An antibody Fv against bacterial ribosomal protein uL18

A tyrosine on one strand of uL18, a protein of the large ribosomal subunit, lies among phenylalanines of the starting antibody's heavy chain. Nearby are arginine-bearing loops and a lysine-rich helix, which the light chain reaches. Every structure and binding effect described here is inferred by computation, and none has been observed.

Target sequence: MAQNVRKRRWLRRKKKTAKKLRASERTRLVVYRSSKHMYAQLVDSASGRTITSLSTRSPSIRAGLKSTKDVTAARRVGEAIAQLALERDIREVDFNRNGFVFTGRVQAVADGAREGGLRF

Starting design: VH: QVQLVQSGAEVKKPGASVKVSCRASGYTFTQQFMSWVRQAPGQGLEWMGWIFPKFDFDDYSQKLQGRVTMTTDTSTNTVYMELRTLQSDDTAVYYCARLLNDVTGSNGDLSLDVWGQGTTVTVSS VL: DVVMTQSPLSLPVTLGQPASISCRSSQSLVNDYGDNNLNWFQQGPGQSPRRLIYKASNRASGVPDRFSGSGSGTDFTLKISRVEAEDVGVYYCMQGLQYPLTFGGGTKVEIK

Co-folded model of the target and the binder:
Amino acid sequence: MAQNVRKRRWLRRKKKTAKKLRASERTRLVVYRSSKHMYAQLVDSASGRTITSLSTRSPSIRAGLKSTKDVTAARRVGEAIAQLALERDIREVDFNRNGFVFTGRVQAVADGAREGGLRF
Amino acid sequence: QVQLVQSGAEVKKPGASVKVSCRASGYTFTQQFMSWVRQAPGQGLEWMGWIFPKFDFDDYSQKLQGRVTMTTDTSTNTVYMELRTLQSDDTAVYYCARLLNDVTGSNGDLSLDVWGQGTTVTVSS
Amino acid sequence: DVVMTQSPLSLPVTLGQPASISCRSSQSLVNDYGDNNLNWFQQGPGQSPRRLIYKASNRASGVPDRFSGSGSGTDFTLKISRVEAEDVGVYYCMQGLQYPLTFGGGTKVEIK
Repeated sequence: MAQNVRKRRWLRRKKKTAKKLRASERTRLVVYRSSKHMYAQLVDSASGRTITSLSTRSPSIRAGLKSTKDVTAARRVGEAIAQLALERDIREVDFNRNGFVFTGRVQAVADGAREGGLRF
Repeated sequence: QVQLVQSGAEVKKPGASVKVSCRASGYTFTQQFMSWVRQAPGQGLEWMGWIFPKFDFDDYSQKLQGRVTMTTDTSTNTVYMELRTLQSDDTAVYYCARLLNDVTGSNGDLSLDVWGQGTTVTVSS
Repeated sequence: DVVMTQSPLSLPVTLGQPASISCRSSQSLVNDYGDNNLNWFQQGPGQSPRRLIYKASNRASGVPDRFSGSGSGTDFTLKISRVEAEDVGVYYCMQGLQYPLTFGGGTKVEIK
């Protein structure tokens, strides 16, 4: 038990260091969760400018959905933002949960983005 | 220089509503979240929720869901917080505060960097 | 929710002497990049809070260098190296890792 905990901590530390170095160079995938919608945003880390964004307000994402505030809608947001990123030759991002707990709709955006081809 | 200027004190009866304004200046209003935090007499600080003016996004603490509504007016750079069905334990000073969400920085790096002067809301019969 | 616990509740200090305030969180405040998302605020009598420290150890703009923050994980400290009359008031820690944002119960600093 103590041996496995120490090894897991060492591996996490190593991963964090590599991620931190890459984060200064990588596009951020930022999420926003509201009571009615999910948004995803690609942000250039150097300038802070929005490259592109989309949400459950978009007609293409909203079409055929029963609700804009469930995990199915959030997954579609993730898949769609991944497509927009790949069209711009962005394959690696830093996922920014933006202070939202990584469960439910926030996790669904991440899952959809990974299924759509983004690495993070 | 960033400033948040709030509307004046309010005295309300139980069951009424109150709407407090917070006018922002000195930064791009639509690019930052705004939060509200309240402080009952002799008590600590209680976070109430946030609004993002760019998309008119809002979310609230679990305790206040259903009773609070935040809105914006981007033509005047103003956020409004409305609290309905007031009770005596809603008596507090209400603060707006700019919620920093540094999308270029570290994940999960939230802060309240600039605060309004506060608005006292007194709920009494 | 992340519970924030401050101590002491009340801290009488002599002018010109140091002061130290403790804040503990119910879970680690370290984000994916290794930053500690702990904020310190000062609220003078009858005034709104102002931010002193962010990311556990960074002073906000305009905050005197007699204020310093330290700590990591779940255990954090705010120090005032030489207390001045203007430092009276209530100090709050706040975690900035996740919603809902949560504050410590406050530490009242007064000159005695």

Numbering is sequential along each chain and follows no antibody scheme. Each variant is made from the working design, the best so far, and compared with it.

1. What does heavy G108W do in CDR-H3? It is predicted to boost binding greatly. The glycine only grazes target Gly99, whereas the tryptophan lies along the target loop from Asn96 to Gly99. That added surface plausibly helps in this setting, even though light Asp32 loses its salt bridge to target Lys19. This variant becomes the working design.

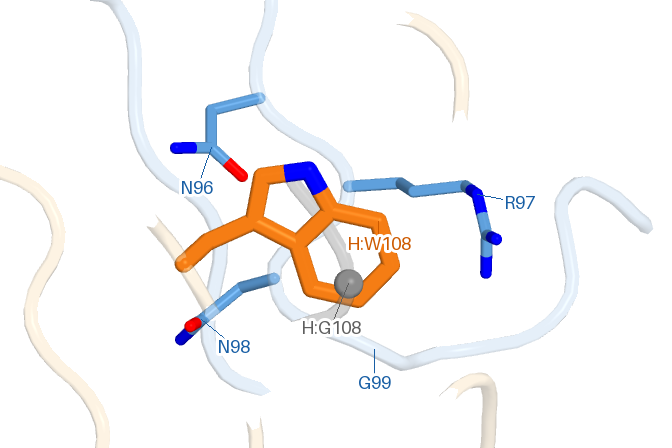
Heavy G108W beside target Asn96 to Gly99, with the old side chain in gray, the new one in orange and target residues in blue. In every panel, a dashed line is a polar contact in that particular model; only those that persist from model to model count as bonds in the text.

2. How does heavy T104V+W108Y fare? It underperforms badly in silico. Heavy Thr104 had rested on target Gly48, and heavy Trp108 on the Asn96 to Gly99 loop. The variant yields no reliable pose, so the loss cannot be assigned to either the missing hydroxyl or the smaller ring.

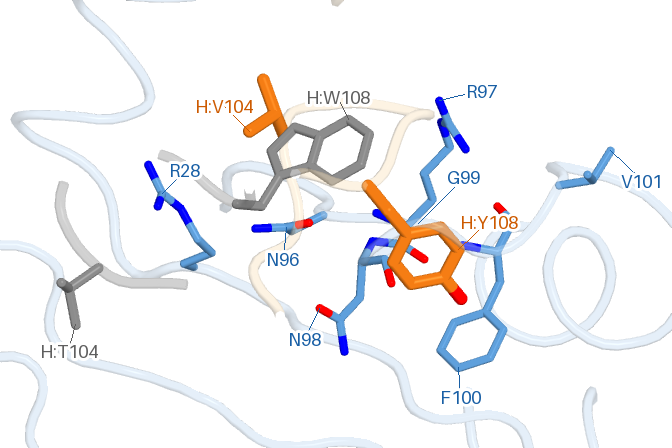
Heavy T104V+W108Y overlaid on the earlier pose, near target Arg28 and Asn96 to Val101.

3. What follows from heavy S106M + light Y99L? Predicted binding is sharply reduced. Heavy Ser106 only brushes target Arg28, while light Tyr99 packs against target Gly99 and Phe100 and shares a backbone hydrogen bond with that glycine. Losing the ring or crowding in a methionine could each be responsible, but the model cannot place this variant with confidence.

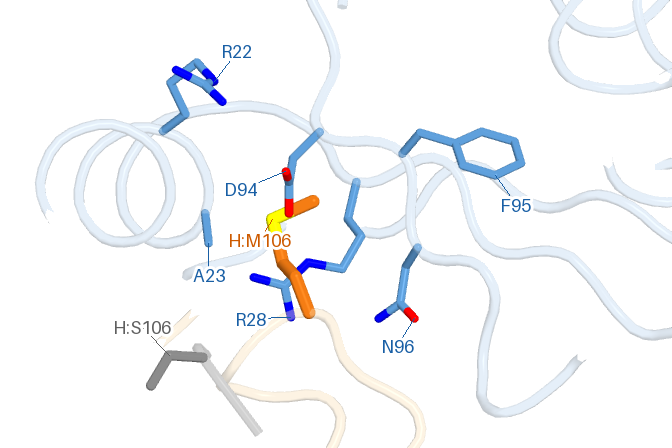
Heavy S106M overlaid on the earlier pose, near target Arg28, Asp94 and Asn96.

4. What happens with heavy N107G? The calculation favors it. In the working design the asparagine has no stable partner on the target. The glycine makes a backbone hydrogen bond to target Asn96, and light Tyr33 gains packing against target Asp94. Removing the side chain may let the main chain approach more closely. The mutation is carried forward.

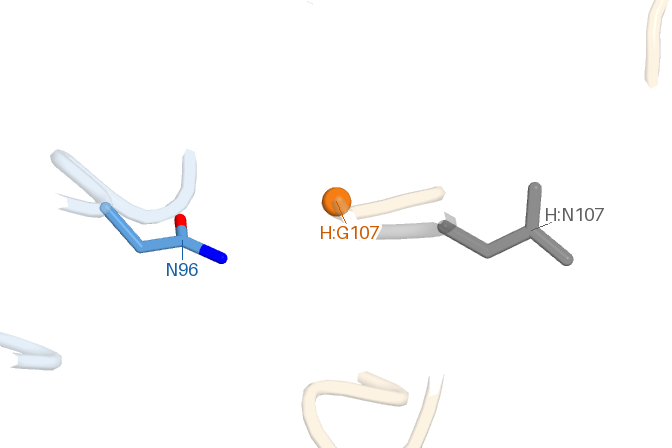
Heavy N107G next to target Asn96.

5. What is the effect of heavy F33I + light Y33D? The pair is predicted to destabilize the complex severely. Heavy Ile33 still packs on target Tyr32, as the phenylalanine did. Light Tyr33, however, had lain against Lys19, Lys20 and Ala23 of the target helix and hydrogen-bonded to target Asp94, and the aspartate holds none of this. That is the likelier cause, though it is not tested alone: a short carboxylate covers little surface and may be repelled by target Asp94.

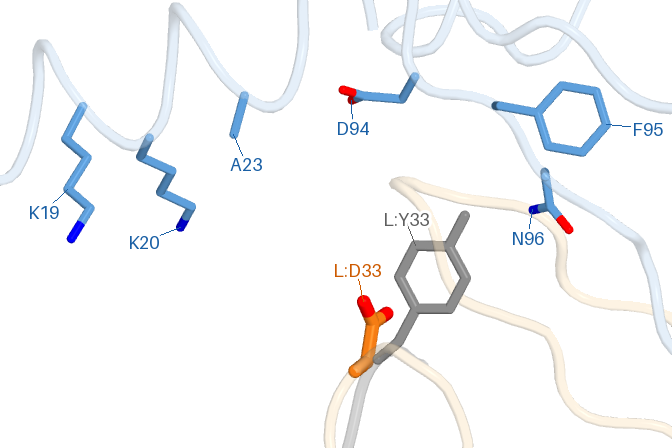
Light Y33D among target Lys19, Lys20, Ala23 and Asp94.

6. Where does heavy T104Y + light Y99S lead? It is strongly disfavored by the calculation. Before the change, heavy Thr104 makes a backbone hydrogen bond to target Arg28, and light Tyr99 sits on target Gly99 and Phe100. One position gains a ring as the other loses one, and with no trustworthy pose their effects cannot be separated.

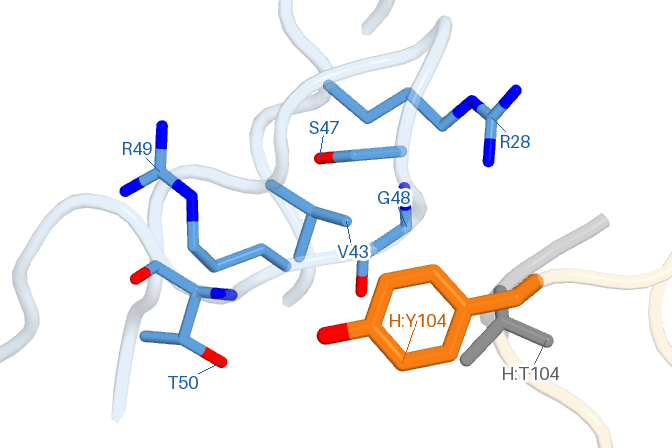
Heavy T104Y overlaid on the earlier pose, near target Arg28, Val43 and Gly48.

7. What about heavy T104V + light Y33R? Predicted binding falls steeply. Heavy Val104 barely reaches target Arg28, and the backbone hydrogen bond is gone. Light Arg33 merely skims target Lys20, giving up the tyrosine's hold on the helix and on target Asp94. A positive charge probably suits this lysine-rich surface poorly, although the valine may share the blame.

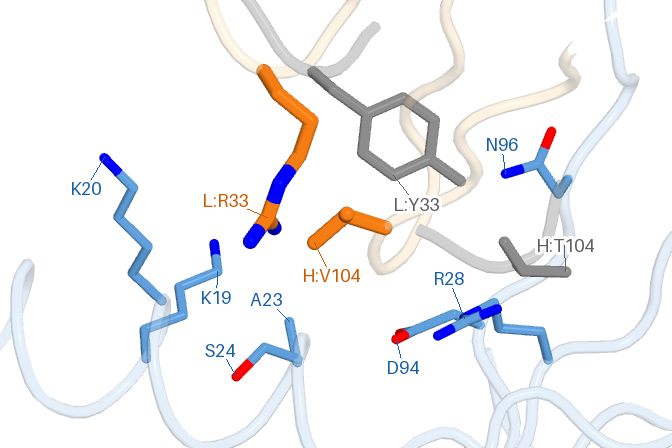
Heavy T104V + light Y33R with target Lys19, Lys20, Arg28 and Asp94.

8. How does light G34P affect the complex? It is predicted to diminish binding greatly. The glycine hardly touches target Lys16 and the proline has no steady contact, but their neighbors suffer. Light Val30 and Asn31 both let go of target Lys16, and light Tyr33 stops packing on target Lys19. Proline restricts backbone angles, so it probably bends CDR-L1 out of the shape that fits the helix.

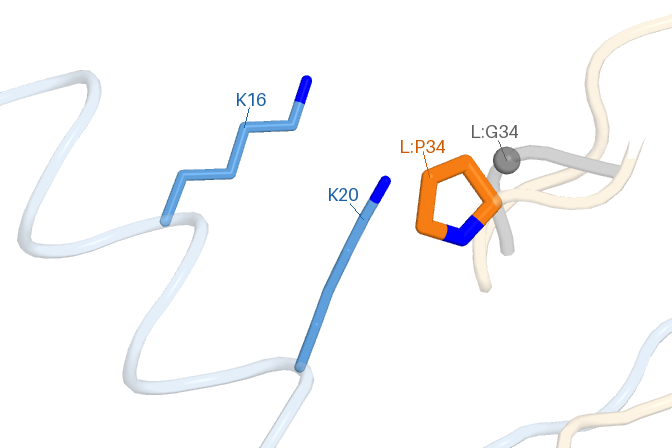
Light G34P near target Lys16 and Lys20.

9. What comes of heavy F55G + light Y99F? The variant underperforms by a wide margin in silico. Heavy Phe55 had packed on target Tyr39 and made a backbone hydrogen bond to target Arg57, and the glycine does neither. Light Phe99 loses the tyrosine's contacts with target Gly99 and Phe100, despite differing only by a hydroxyl. Heavy Phe52 also leaves target Tyr32. Either mutation could have started this widespread loosening.

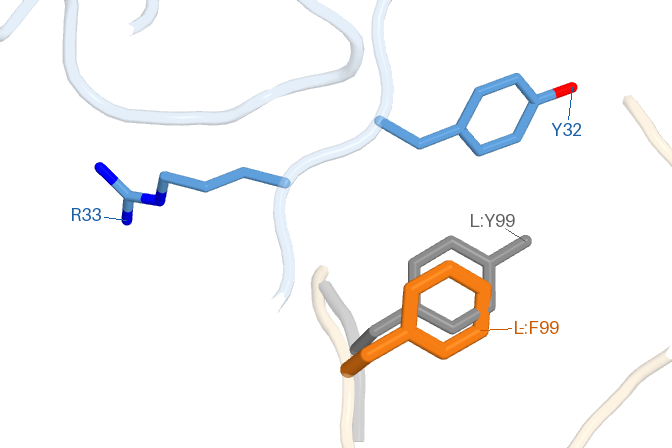
Light Y99F with target Tyr32 and Arg33, the old binder overlaid on the new pose.

10. How is heavy F52N+V103G judged? The calculation disfavors it heavily. Heavy Phe52 normally rests on target Tyr32, and heavy Val103 on target Val30. Both mutations strip nonpolar surface from contacts with the target's strands, a plausible cause, though no dependable pose is available to confirm it.

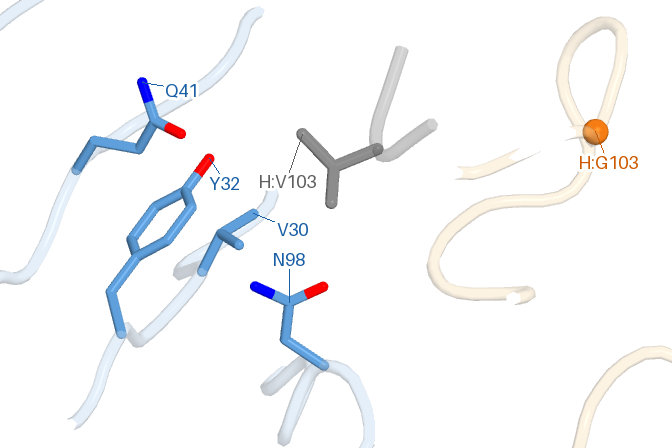
Heavy V103G overlaid on the earlier pose, near target Val30, Tyr32 and Gln41.

11. What does heavy F55L+F57A do in CDR-H2? Predicted binding is improved. Heavy Leu55 keeps the packing on target Tyr39 and adds target Tyr32, though the backbone bond to target Arg57 goes. Heavy Ala57 retains only target Tyr39 from the phenylalanine's broad footprint, while heavy Asp56 gains a salt bridge to target Arg57. Smaller side chains may let this loop settle better, but neither mutation can be credited alone. Both enter the working design.

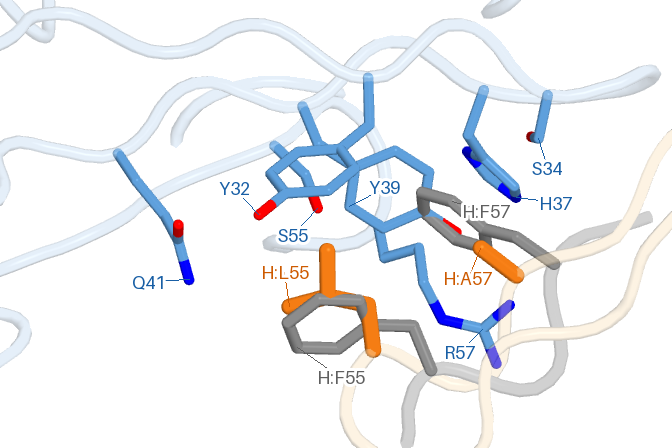
Heavy F55L+F57A with target Tyr32, Tyr39 and Arg57.

12. What results from light D35Y? Predicted binding is essentially unchanged. The aspartate has no steady contact at this stage, and the tyrosine only grazes target Lys20. Elsewhere, gains and losses seem to cancel: light Tyr33, for example, trades packing on target Lys19 for target Arg28. The working design keeps the aspartate.

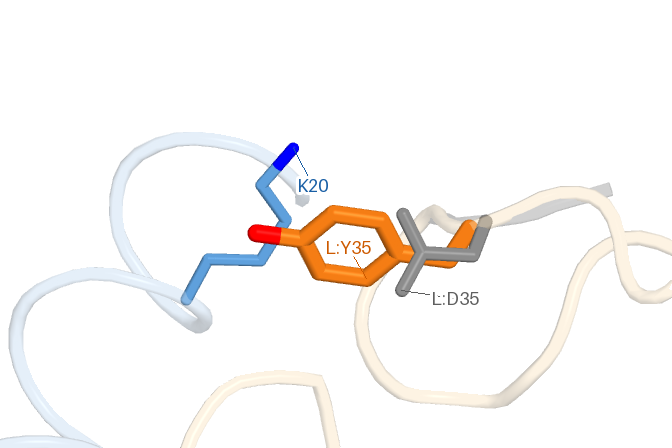
Light D35Y beside target Lys20.

13. How does light L97H play out? It is predicted to destabilize the complex. The leucine lightly touches target Arg97 and Gly99, and the histidine forms a hydrogen bond to that arginine. However, light Asp32 loses its salt bridge to the same residue, and heavy Asp58 its backbone bond to target Ser35. The new bond may cost more than it brings.

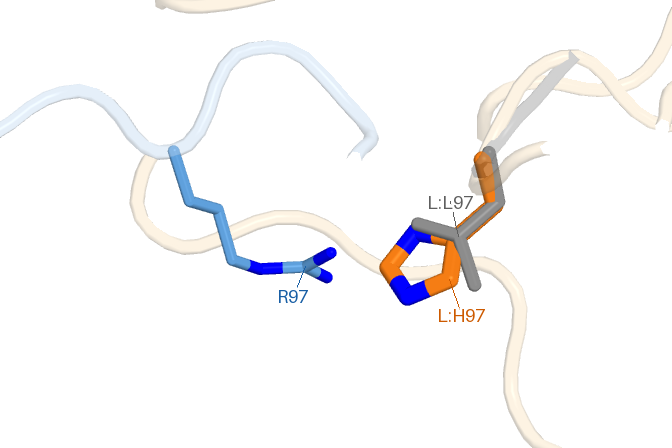
Light L97H next to target Arg97.

14. What changes with heavy L55A? The variant underperforms in silico. Alanine still touches target Tyr32 and Tyr39, but heavy Trp50 loses its packing on target Arg33 and Ser34, and heavy Asp56 its packing on target Arg57. Leucine's larger surface probably fills the space by the tyrosines better and helps seat the rest of the loop.

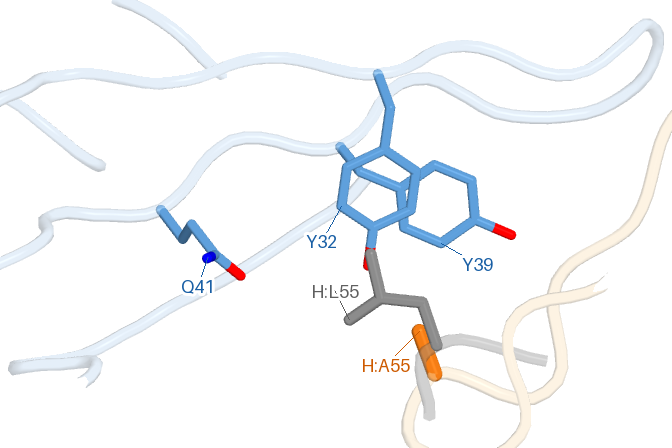
Heavy L55A with target Tyr32, Tyr39 and Gln41.

15. What is the result of heavy F33M+W108L? It outperforms the working design in silico. Heavy Met33 takes over the packing on target Tyr32, while heavy Leu108 gives up the tryptophan's contacts with target Arg97 to Gly99. Heavy Asn101 gains a hydrogen bond to target Tyr32, heavy Asp59 bonds to the backbone of target Ser35, and heavy Lys54 reaches target Thr50. Other contacts are lost, so the gain is not neatly explained, but the tryptophan is evidently dispensable here. Both mutations are kept.

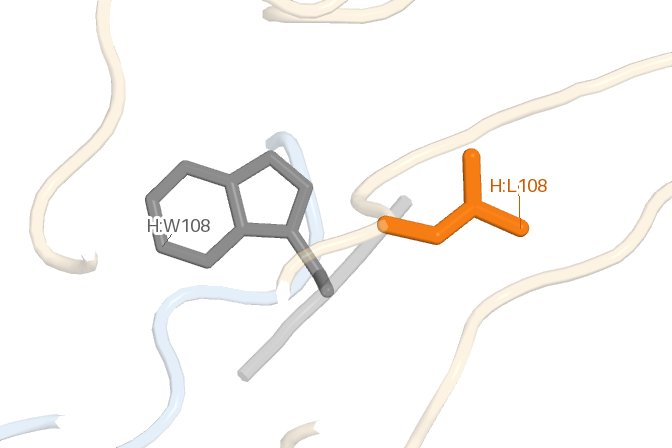
Heavy W108L, the old binder overlaid on the new pose, with no target residue close enough to draw.

16. What does heavy F52L+A57F bring? Predicted binding is greatly reduced. Heavy Leu52 still meets target Tyr32, and heavy Phe57 touches both target Tyr32 and Tyr39. Yet the pose shifts, and the heavy chain loses the packing of Trp50, Lys54 and Leu55 on target Phe100, Thr50 and Tyr32, respectively. The returning ring may crowd the loop, or leucine may be a poor substitute at heavy 52.

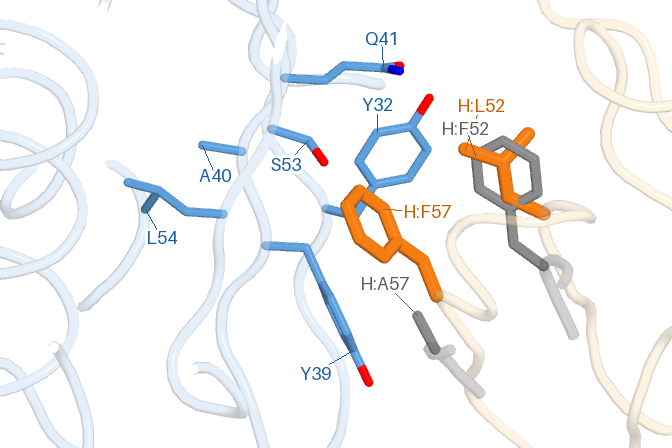
Heavy F52L+A57F with target Tyr32, Tyr39 and Gln41.

The best design overall is variant 15, which carries heavy F33M+F55L+F57A+N107G+G108L with the original light chain. It far outperforms the starting design in silico, and its interface is modelled with confidence.

Final design: VH: QVQLVQSGAEVKKPGASVKVSCRASGYTFTQQMMSWVRQAPGQGLEWMGWIFPKLDADDYSQKLQGRVTMTTDTSTNTVYMELRTLQSDDTAVYYCARLLNDVTGSGLDLSLDVWGQGTTVTVSS VL: DVVMTQSPLSLPVTLGQPASISCRSSQSLVNDYGDNNLNWFQQGPGQSPRRLIYKASNRASGVPDRFSGSGSGTDFTLKISRVEAEDVGVYYCMQGLQYPLTFGGGTKVEIK

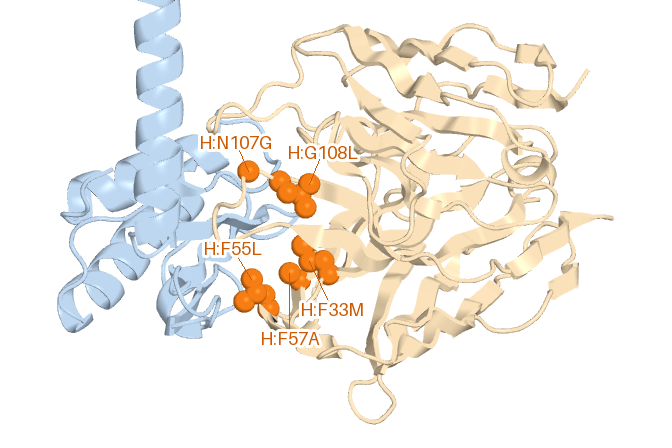
The final complex, with the target in pale blue, the binder in pale orange and side chains that differ from the start as orange spheres.

What does this target want from a binder? The predictions favor nonpolar cover for target Tyr32 and Tyr39, using methionine at heavy 33, phenylalanine at heavy 52, leucine at heavy 55 and a small alanine at heavy 57. In CDR-H3 they favor valine at heavy 103 against target Val30 and Val43, and glycine at heavy 107. At heavy 108, tryptophan is preferred to glycine, but leucine serves alongside heavy Met33.

On the light chain, the predictions favor Tyr33 against the target helix and Asp94, and Tyr99 against target Gly99 and Phe100. Acidic residues meet the target's positive charges: heavy Asp56 pairs with Arg57, and heavy Asp109 and light Asp32 with Arg97. Light Asp35 pairs with target Lys20 but appears replaceable.

The clearest things to avoid, each disfavored on its own, are proline at light 34, histidine at light 97 and alanine at heavy 55. Every variant replacing heavy Phe52, heavy Thr104, light Tyr33 or light Tyr99 also has much weaker predicted binding, although each carries a second mutation, so the case for keeping those residues is less certain.